The surface covered here, on a Sel1 repeat family protein from Pseudomonas, is made of helices and adjoining loops. One part is rich in arginine and includes a short turn, while the other presents valine and leucines near the chain's end.

Target sequence: MRVAEWLLDSPRLSESHNAKHLAGRLLKQPAREGVVAAQSRLGQLMCRECGNARDRRIGQDLLRQAARAGDHRAQVELGLLED

Starting nanobody (VHH): QVQLVESGGGLVQAGDSLRLSCAASGRTFSIQAMAWFRQAPGKEREFVAAIKRSNGNTYYADSVRGRFTISKDNAKNTVNLRMNSLKSEDTAIYYCAALVREPGGGSGDYYYKDYWGQGTQVTVSS

Co-folded model of the target and the binder:
């Protein structure tokens, strides 16, 4: 979680394609283990970076899991993405 | 693509109000939502407020709810953040962001891309 957070939250690194790709890889295991913050961050990233319907659907499902667990940021993200 | 320019930052006293503006240009019809984020020294960038283009729904971080108001002017592609009852904790660089829906690699595919302004400094002295 901490390395992935640093990659995504650093102003210079957060715009890097390589940093975003690495952060996505680091978030997969915590998200599978049910870490709510990882589900939220990975869901956001997948909706933005992958450019295909399958990854967008997976990202939205992760955001729904995090939102049901009370993650405020995931609740906001779903509201912005859905009609 | 999309360019964002913030304005309205400055130095104010605790309890004061301040209004930030963000003007969008370029392919603005693709904007799905606009938002404000902020980053204080040594802290993570945090969500402040957002407004959805299609229905005007607004969203706020708990730390600013009731004090800050986001609003939009679709004719001018401008979003504003009215900040009331400012506290020293609100000191940060405030960034405007636009959520843009862009075509993906395959037919019918799409993804969302964030565009960011350069930021405007807000400093609240006690």
């Amino acid at each position: 979680m901490r390395v992935a957070e640093w990659l995504l939250d650093s102003p210079r690194l957060s715009e890097s394609h390589n940093a975003k790709h690495l952060a996505g890889r680091l978030l997969k295991q915590p998200a599978r283990e049910g870490v709510v913050a990882a589900q939220s961050r990975l869901g956001q990233l997948m909706c933005r970076e992958c450019g295909n319907a399958r990854d967008r659907r997976i990202g939205q499902d992760l955001l729904r899991q995090a939102a049901r667990a009370g993650d405020h940021r995931a609740q906001v993200e779903l509201g912005l993405l859905e009609d | 693509q999309v360019q964002l320019v913030e304005s309205g930052g400055g130095l104010v006293q605790a309890g004061d109000s301040l209004r930030l503006s963000c003007a969008a240009s370029g392919r603005t019809f693709s904007i799905q939502a606009m938002a404000w984020f902020r980053q204080a020294p040594g802290k993570e960038r945090e969500f402040v407020a957002a407004i959805k283009r299609s229905n005007g729904n607004t969203y706020y971080a708990d730390s600013v709810r009731g004090r800050f108001t986001i609003s939009k002017d679709n004719a001018k592609n401008t979003v504003n953040l009215r900040m009331n009852s400012l506290k020293s904790e609100d000191t940060a660089i405030y960034y405007c962001a636009a959520l843009v829906r862009e075509p993906g690699g395959g037919s019918g595919d799409y993804y969302y891309k964030d565009y960011w302004g350069q930021g405007t400094q807000v400093t609240v002295s006690s």

Residues are numbered sequentially along each chain. All structures and outcomes here are computed predictions, plausible but untested by experiment.

At the start, the binder's framework residue F47 and CDR2 residues A50, K52 and Y59 cover the patch around target V76 and L80. CDR3 lies along the target's C47 to R56 stretch and reaches L81. Each trial is compared with the reference, the best design so far.

## Trial 1

Q: What does G104D, adding a negative charge to CDR3, do?

A: It ranks far worse. The glycine only grazes target G51, yet with aspartate the binder has no reliable placement. That faint contact does not explain the loss.

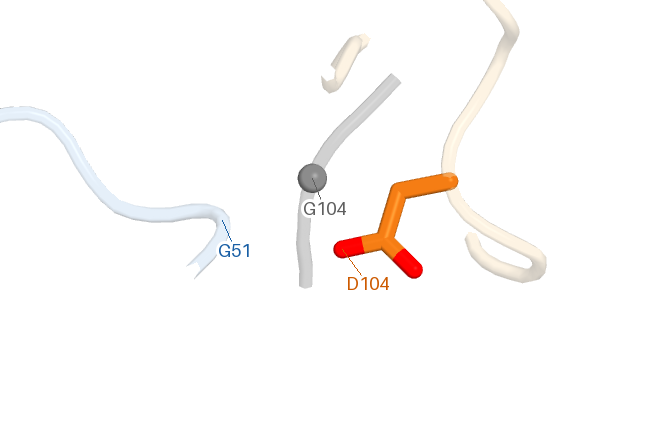
G104D is overlaid on the earlier pose beside target G51, with the old side chain gray, the new one orange and target residues blue. In every panel, a dashed line is a polar contact in that particular model; some don't hold up in repeat predictions, and the text doesn't count them.

## Trial 2

Q: How does G104S+Y111S+D114L, all in CDR3, fare?

A: It comes out far behind in the prediction. In the reference, binder G104 brushes target G51, Y111 rests against target R48 and G51, and D114 forms a salt bridge with R48. The variant has no dependable pose. Losing the ring and the charge may both matter.

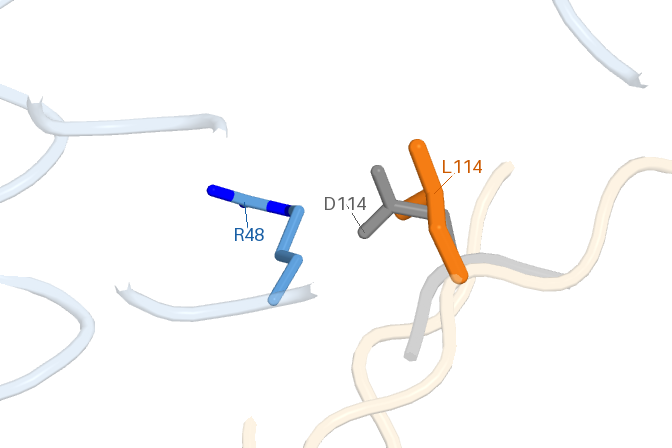
D114L is laid onto the earlier pose beside target R48.

## Trial 3

Q: What about D114Y alone?

A: The calculation strongly disfavors it. Neutral tyrosine cannot keep the aspartate's salt bridge to target R48, which may be why no clear docking emerges.

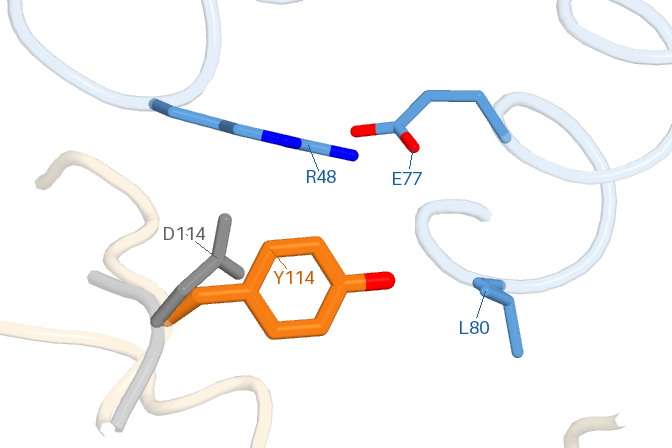
D114Y is shown with target R48, E77 and L80.

## Trial 4

Q: What follows from Q32H in CDR1?

A: The design ranks much worse. The glutamine has no lasting contact with the target, and the histidine variant's position is uncertain, so contacts offer no explanation.

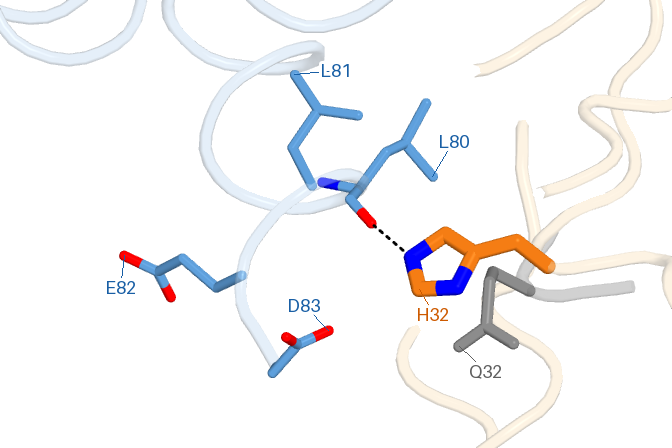
Q32H appears with target L80 through D83.

## Trial 5

Q: How does Y59R in CDR2 compare?

A: It falls far behind in the prediction. The tyrosine lies over target V76, G79 and L80, and with arginine no pose is trustworthy. In this background, the ring may be needed to cover that nonpolar patch.

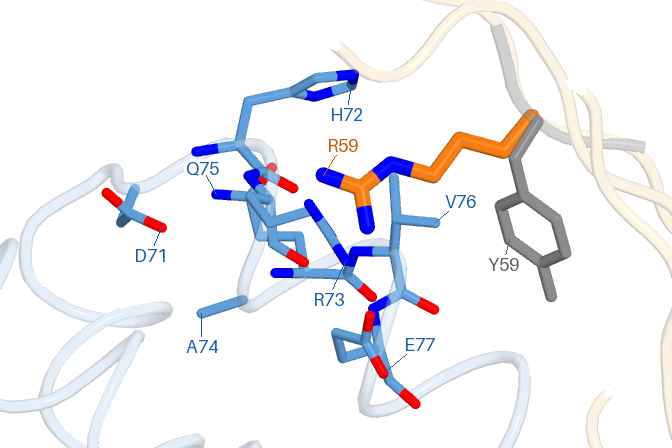
Y59R is overlaid on the earlier pose near target D71 through E77.

## Trial 6

Q: What happens with Q32H+E102P+S107P, which includes two prolines in CDR3?

A: It ranks worse. None of the original residues steadily touches the target, and the variant cannot be placed with confidence. Proline may restrict the loop's shape, but contacts leave the cause open.

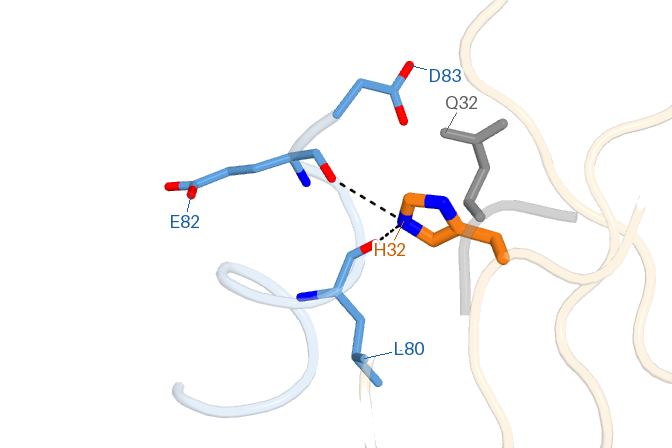
Q32H is shown with target L80, E82 and D83.

## Trial 7

Q: Where does G104V, with its branched nonpolar side chain, land?

A: It is disfavored by the calculation. Glycine's light touch on target G51 gives way to an uncertain pose. Since uncharged valine also loses, charge is unlikely to be the whole difficulty here.

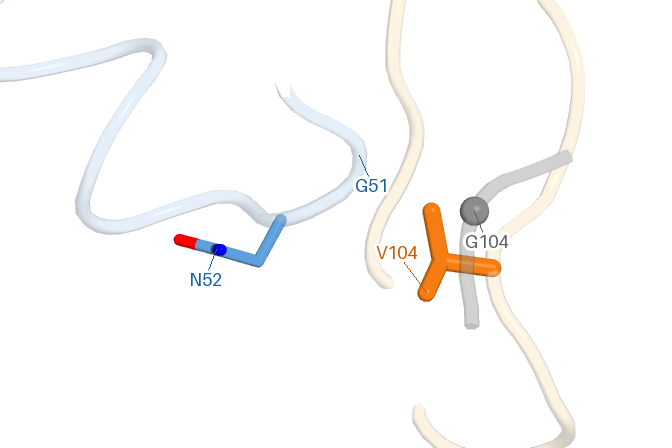
G104V appears beside target G51 and N52.

## Trial 8

Q: What does the combination Q32H+G104D+D114Y do?

A: It comes out ahead in the prediction and becomes the reference, although each replacement alone ranks far worse.

The pose shifts. Binder H32 hydrogen-bonds to the backbone of target L80 and L81, where glutamine made no steady contact. Binder D104 meets target N52 and A53, hydrogen-bonding to the A53 backbone. Binder Y114 still leans on target R48, trading the salt bridge for a hydrogen bond to target E77. Nearby, binder D109 gives up its hold on target N52 and the A53 backbone for a salt bridge with target R56. The replacements seem to support a pose that none sustains alone.

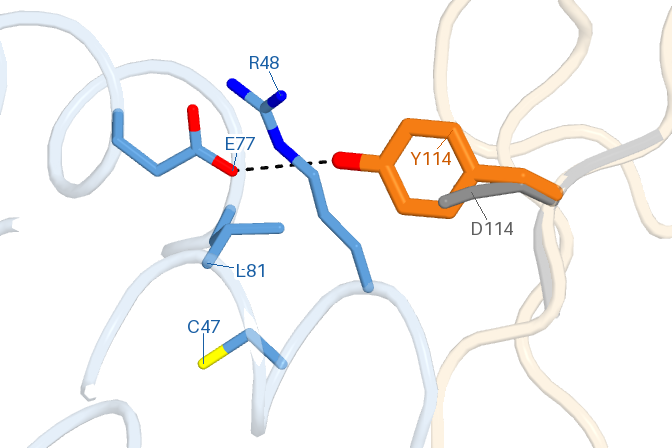
D114Y is shown with target C47, R48, E77 and L81, the old binder laid onto the new pose.

## Trial 9

Q: How does Y111Q in CDR3 fare on this reference?

A: It ranks far worse. The tyrosine now lies along the target's turn at C50, G51 and N52, and glutamine leaves the docking unresolved. A flexible amide probably covers the turn less well than a flat ring.

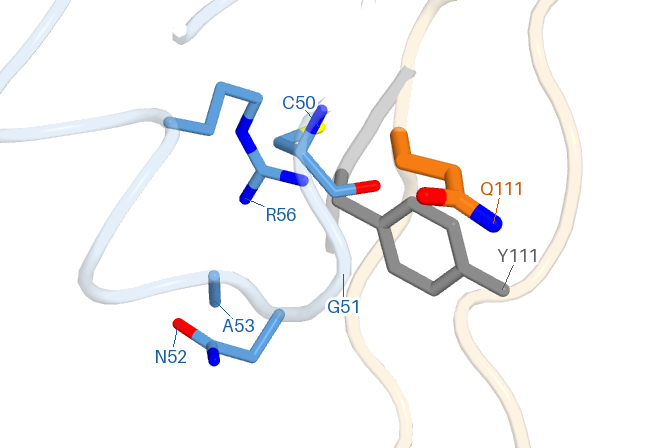
Y111Q appears with target C50 through A53 and R56.

## Trial 10

Q: What comes of L99F+Y110E+Y114R in CDR3?

A: The calculation heavily disfavors it. In the reference, binder L99 touches target L81, Y110 lies against target R56, and Y114 engages target R48 and E77. The variant has no reliable pose. An arginine beside R48 may be repelled, but no replacement can be singled out.

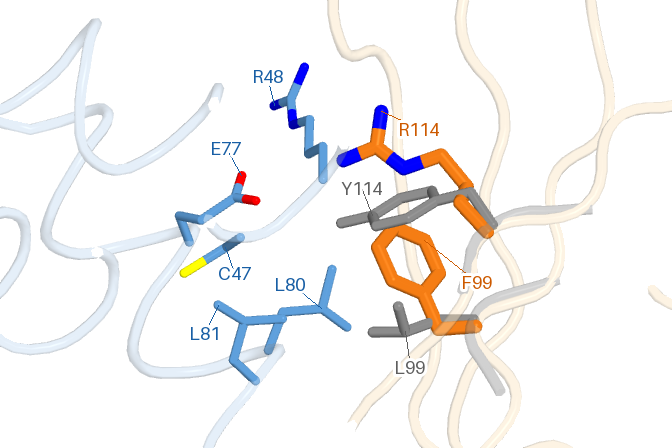
Y114R and L99F are overlaid on the earlier pose near target R48, E77, L80 and L81.

## Trial 11

Q: And Y111L?

A: It comes out behind in the prediction. Leucine keeps the tyrosine's contacts with target C50, G51 and N52, though binder A33 loses touch with target L80. The loss is milder than with glutamine, suggesting that nonpolar bulk does part of the ring's job.

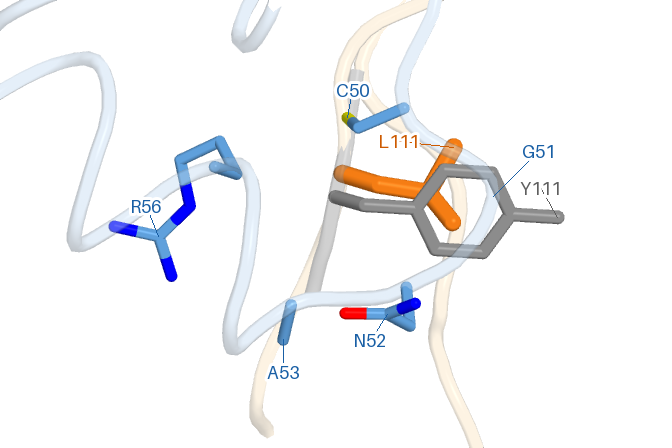
Y111L is shown with target C50 through A53 and R56.

## Trial 12

Q: What does Y59R do on the current reference?

A: It ranks better and is carried forward. Arginine stays against target G79 but gives up the tyrosine's hydrogen bond to that backbone and its contact with target L80. Binder F37, F47 and L99 now close on L80, while binder A33 and A50 leave it. This repacking around larger nonpolar side chains may explain why a replacement that loses in trial 5 now gains.

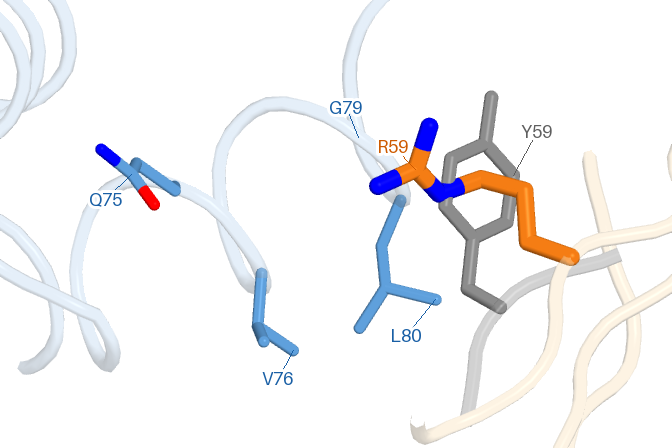
Y59R appears with target Q75, V76, G79 and L80.

## Trial 13

Q: How does shortening a CDR3 side chain with R101S turn out?

A: The calculation disfavors it. Arginine hydrogen-bonds to the backbone of target L81, whereas serine, probably too short, makes no lasting contact. Binder H32 also loses its bonds to target L80 and L81. New framework contacts with target D9 and R41 apparently do not compensate.

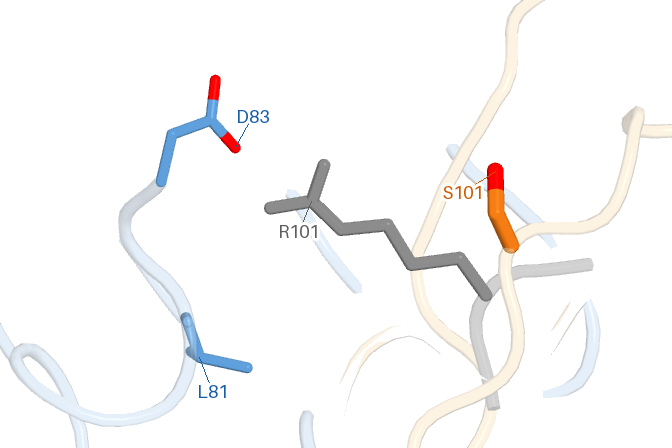
R101S is shown with target L81 and D83.

## Trial 14

Q: What is the effect of Y110L?

A: It ranks worse. The tyrosine rests on target R56 and hydrogen-bonds to it through its own backbone, while leucine does neither. Binder H32 loses its bonds to target L80 and L81, and framework contacts rearrange. An aromatic face may suit arginine's flat, charged group better.

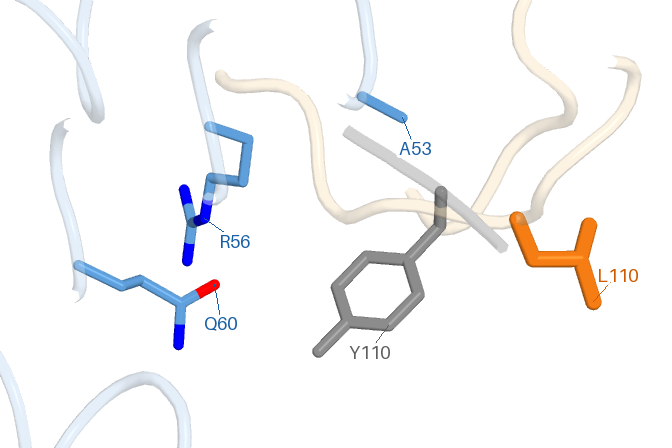
Y110L appears with target A53, R56 and Q60.

## Trial 15

Q: Does moving a side-chain branch with L99I matter?

A: The design comes out ahead in the prediction and is the new reference. Leucine touches target L80, while isoleucine reaches both L80 and L81. Its shape presumably fits this nonpolar pair more closely.

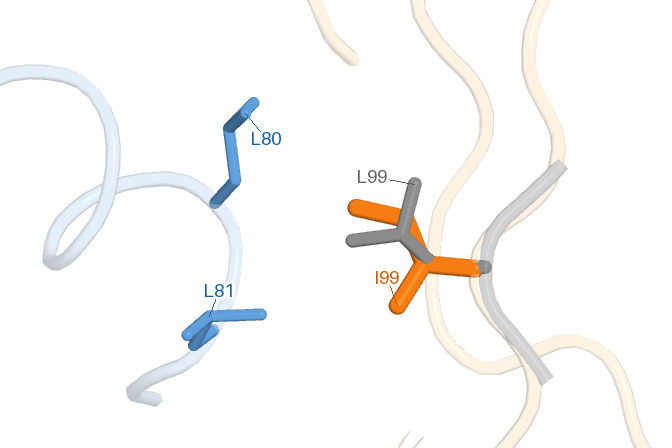
L99I is shown with target L80 and L81.

## Trial 16

Q: What about an acid at position 110, Y110D?

A: It is disfavored by the calculation. Despite its complementary charge, aspartate keeps none of the tyrosine's hold on target R56. Binder Y111 moves against R56, but I99 and R101 lose their contacts with target L81. As with leucine, the missing ring seems to matter.

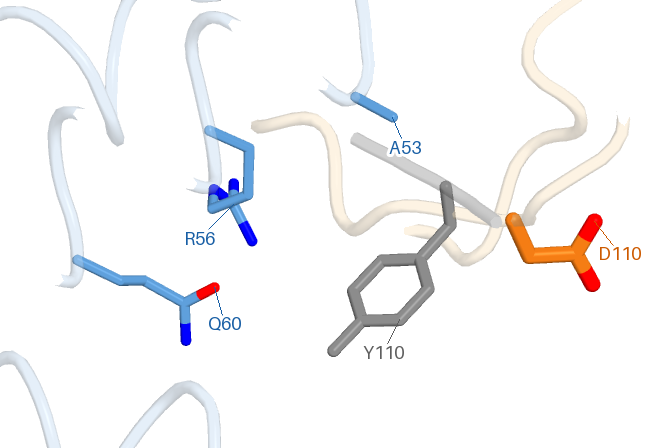
Y110D appears with target A53, R56 and Q60.

## Trial 17

Q: How does lengthening an acid with D104E compare?

A: It ranks about level, and the reference keeps D104. Glutamate still touches target N52 and hydrogen-bonds to the A53 backbone, though it no longer nestles against A53. Either acid appears able to supply that bond.

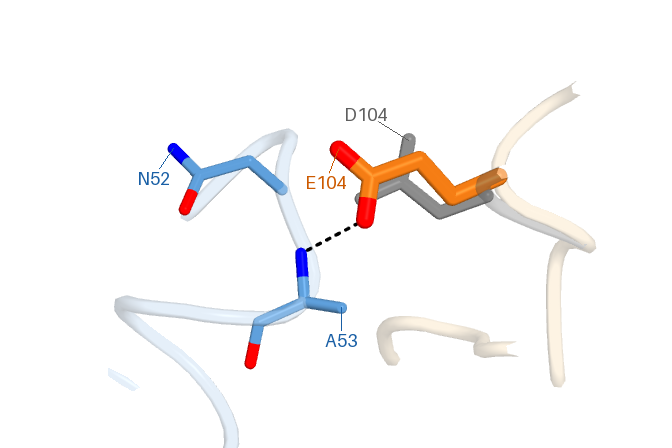
D104E is shown with target N52 and A53.

## Trial 18

Q: What follows from Y110G+Y111M+Y114R?

A: It finishes far behind in the prediction. These tyrosines cover target R56, the C50 to N52 turn, and R48 and L81, respectively. Without them no convincing pose forms. This fits the earlier losses at binder positions 110 and 111, though each replacement's share is unknown.

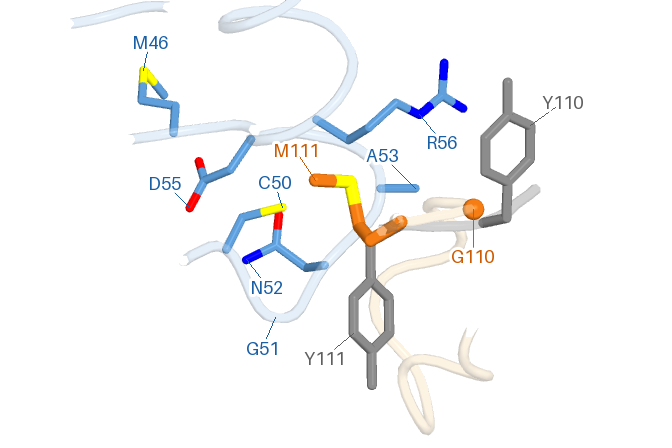
Y111M and Y110G are overlaid on the earlier pose near target C50 through A53 and R56.

## Trial 19

Q: How does I99L+D104G+Y114D, restoring the starting CDR3, fare?

A: It ranks far worse. It replaces the side chains that meet target L80 and L81, N52 and A53, and R48 and E77, and the placement becomes uncertain. The remaining Q32H and Y59R seem to depend on the altered CDR3.

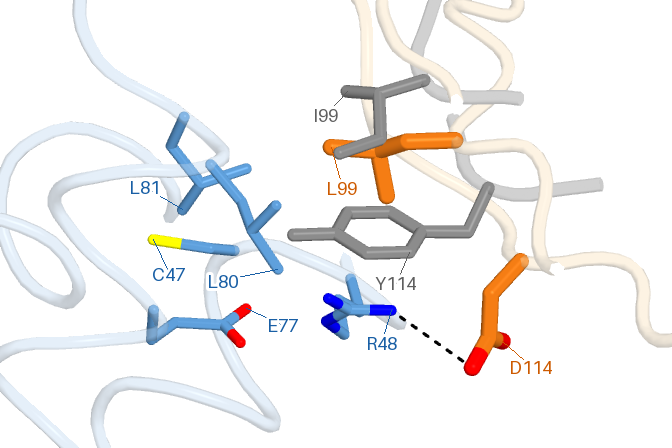
Y114D and I99L appear with target R48, E77, L80 and L81.

## What the predictions favor

The best design is that of trial 15, carrying Q32H+Y59R+L99I+G104D+D114Y. It ranks far better than the start, and its interface is predicted with moderate confidence.

Final sequence: QVQLVESGGGLVQAGDSLRLSCAASGRTFSIHAMAWFRQAPGKEREFVAAIKRSNGNTRYADSVRGRFTISKDNAKNTVNLRMNSLKSEDTAIYYCAAIVREPDGGSGDYYYKYYWGQGTQVTVSS

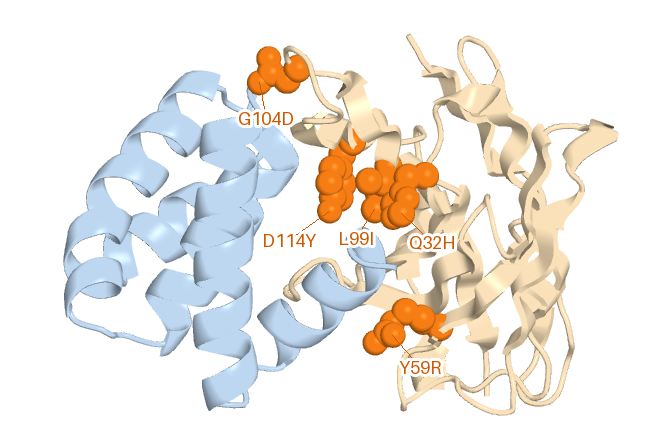
The whole final complex shows the target pale blue, the binder pale orange and the side chains that differ from the start as orange spheres.

Around target L80 and L81, the predictions favor nonpolar cover from binder F37, F47 and I99, with H32, K52 and R101 hydrogen-bonding to the nearby target backbone. Along the arginine-rich part, they favor binder tyrosines: Y110 and Y112 against target R56, Y111 on the turn, and Y114 against target R48 and bonded to E77. Binder acids complete this side, with aspartate or glutamate at 104 meeting the target A53 backbone and D109 pairing with target R56 and R57.

The predictions disfavor removing the rings at binder positions 110 and 111 or shortening R101 to serine, and an opposite charge does not substitute for the ring at 110. They favor H32, D104 and Y114 introduced together rather than singly, and R59 only once that set is in place.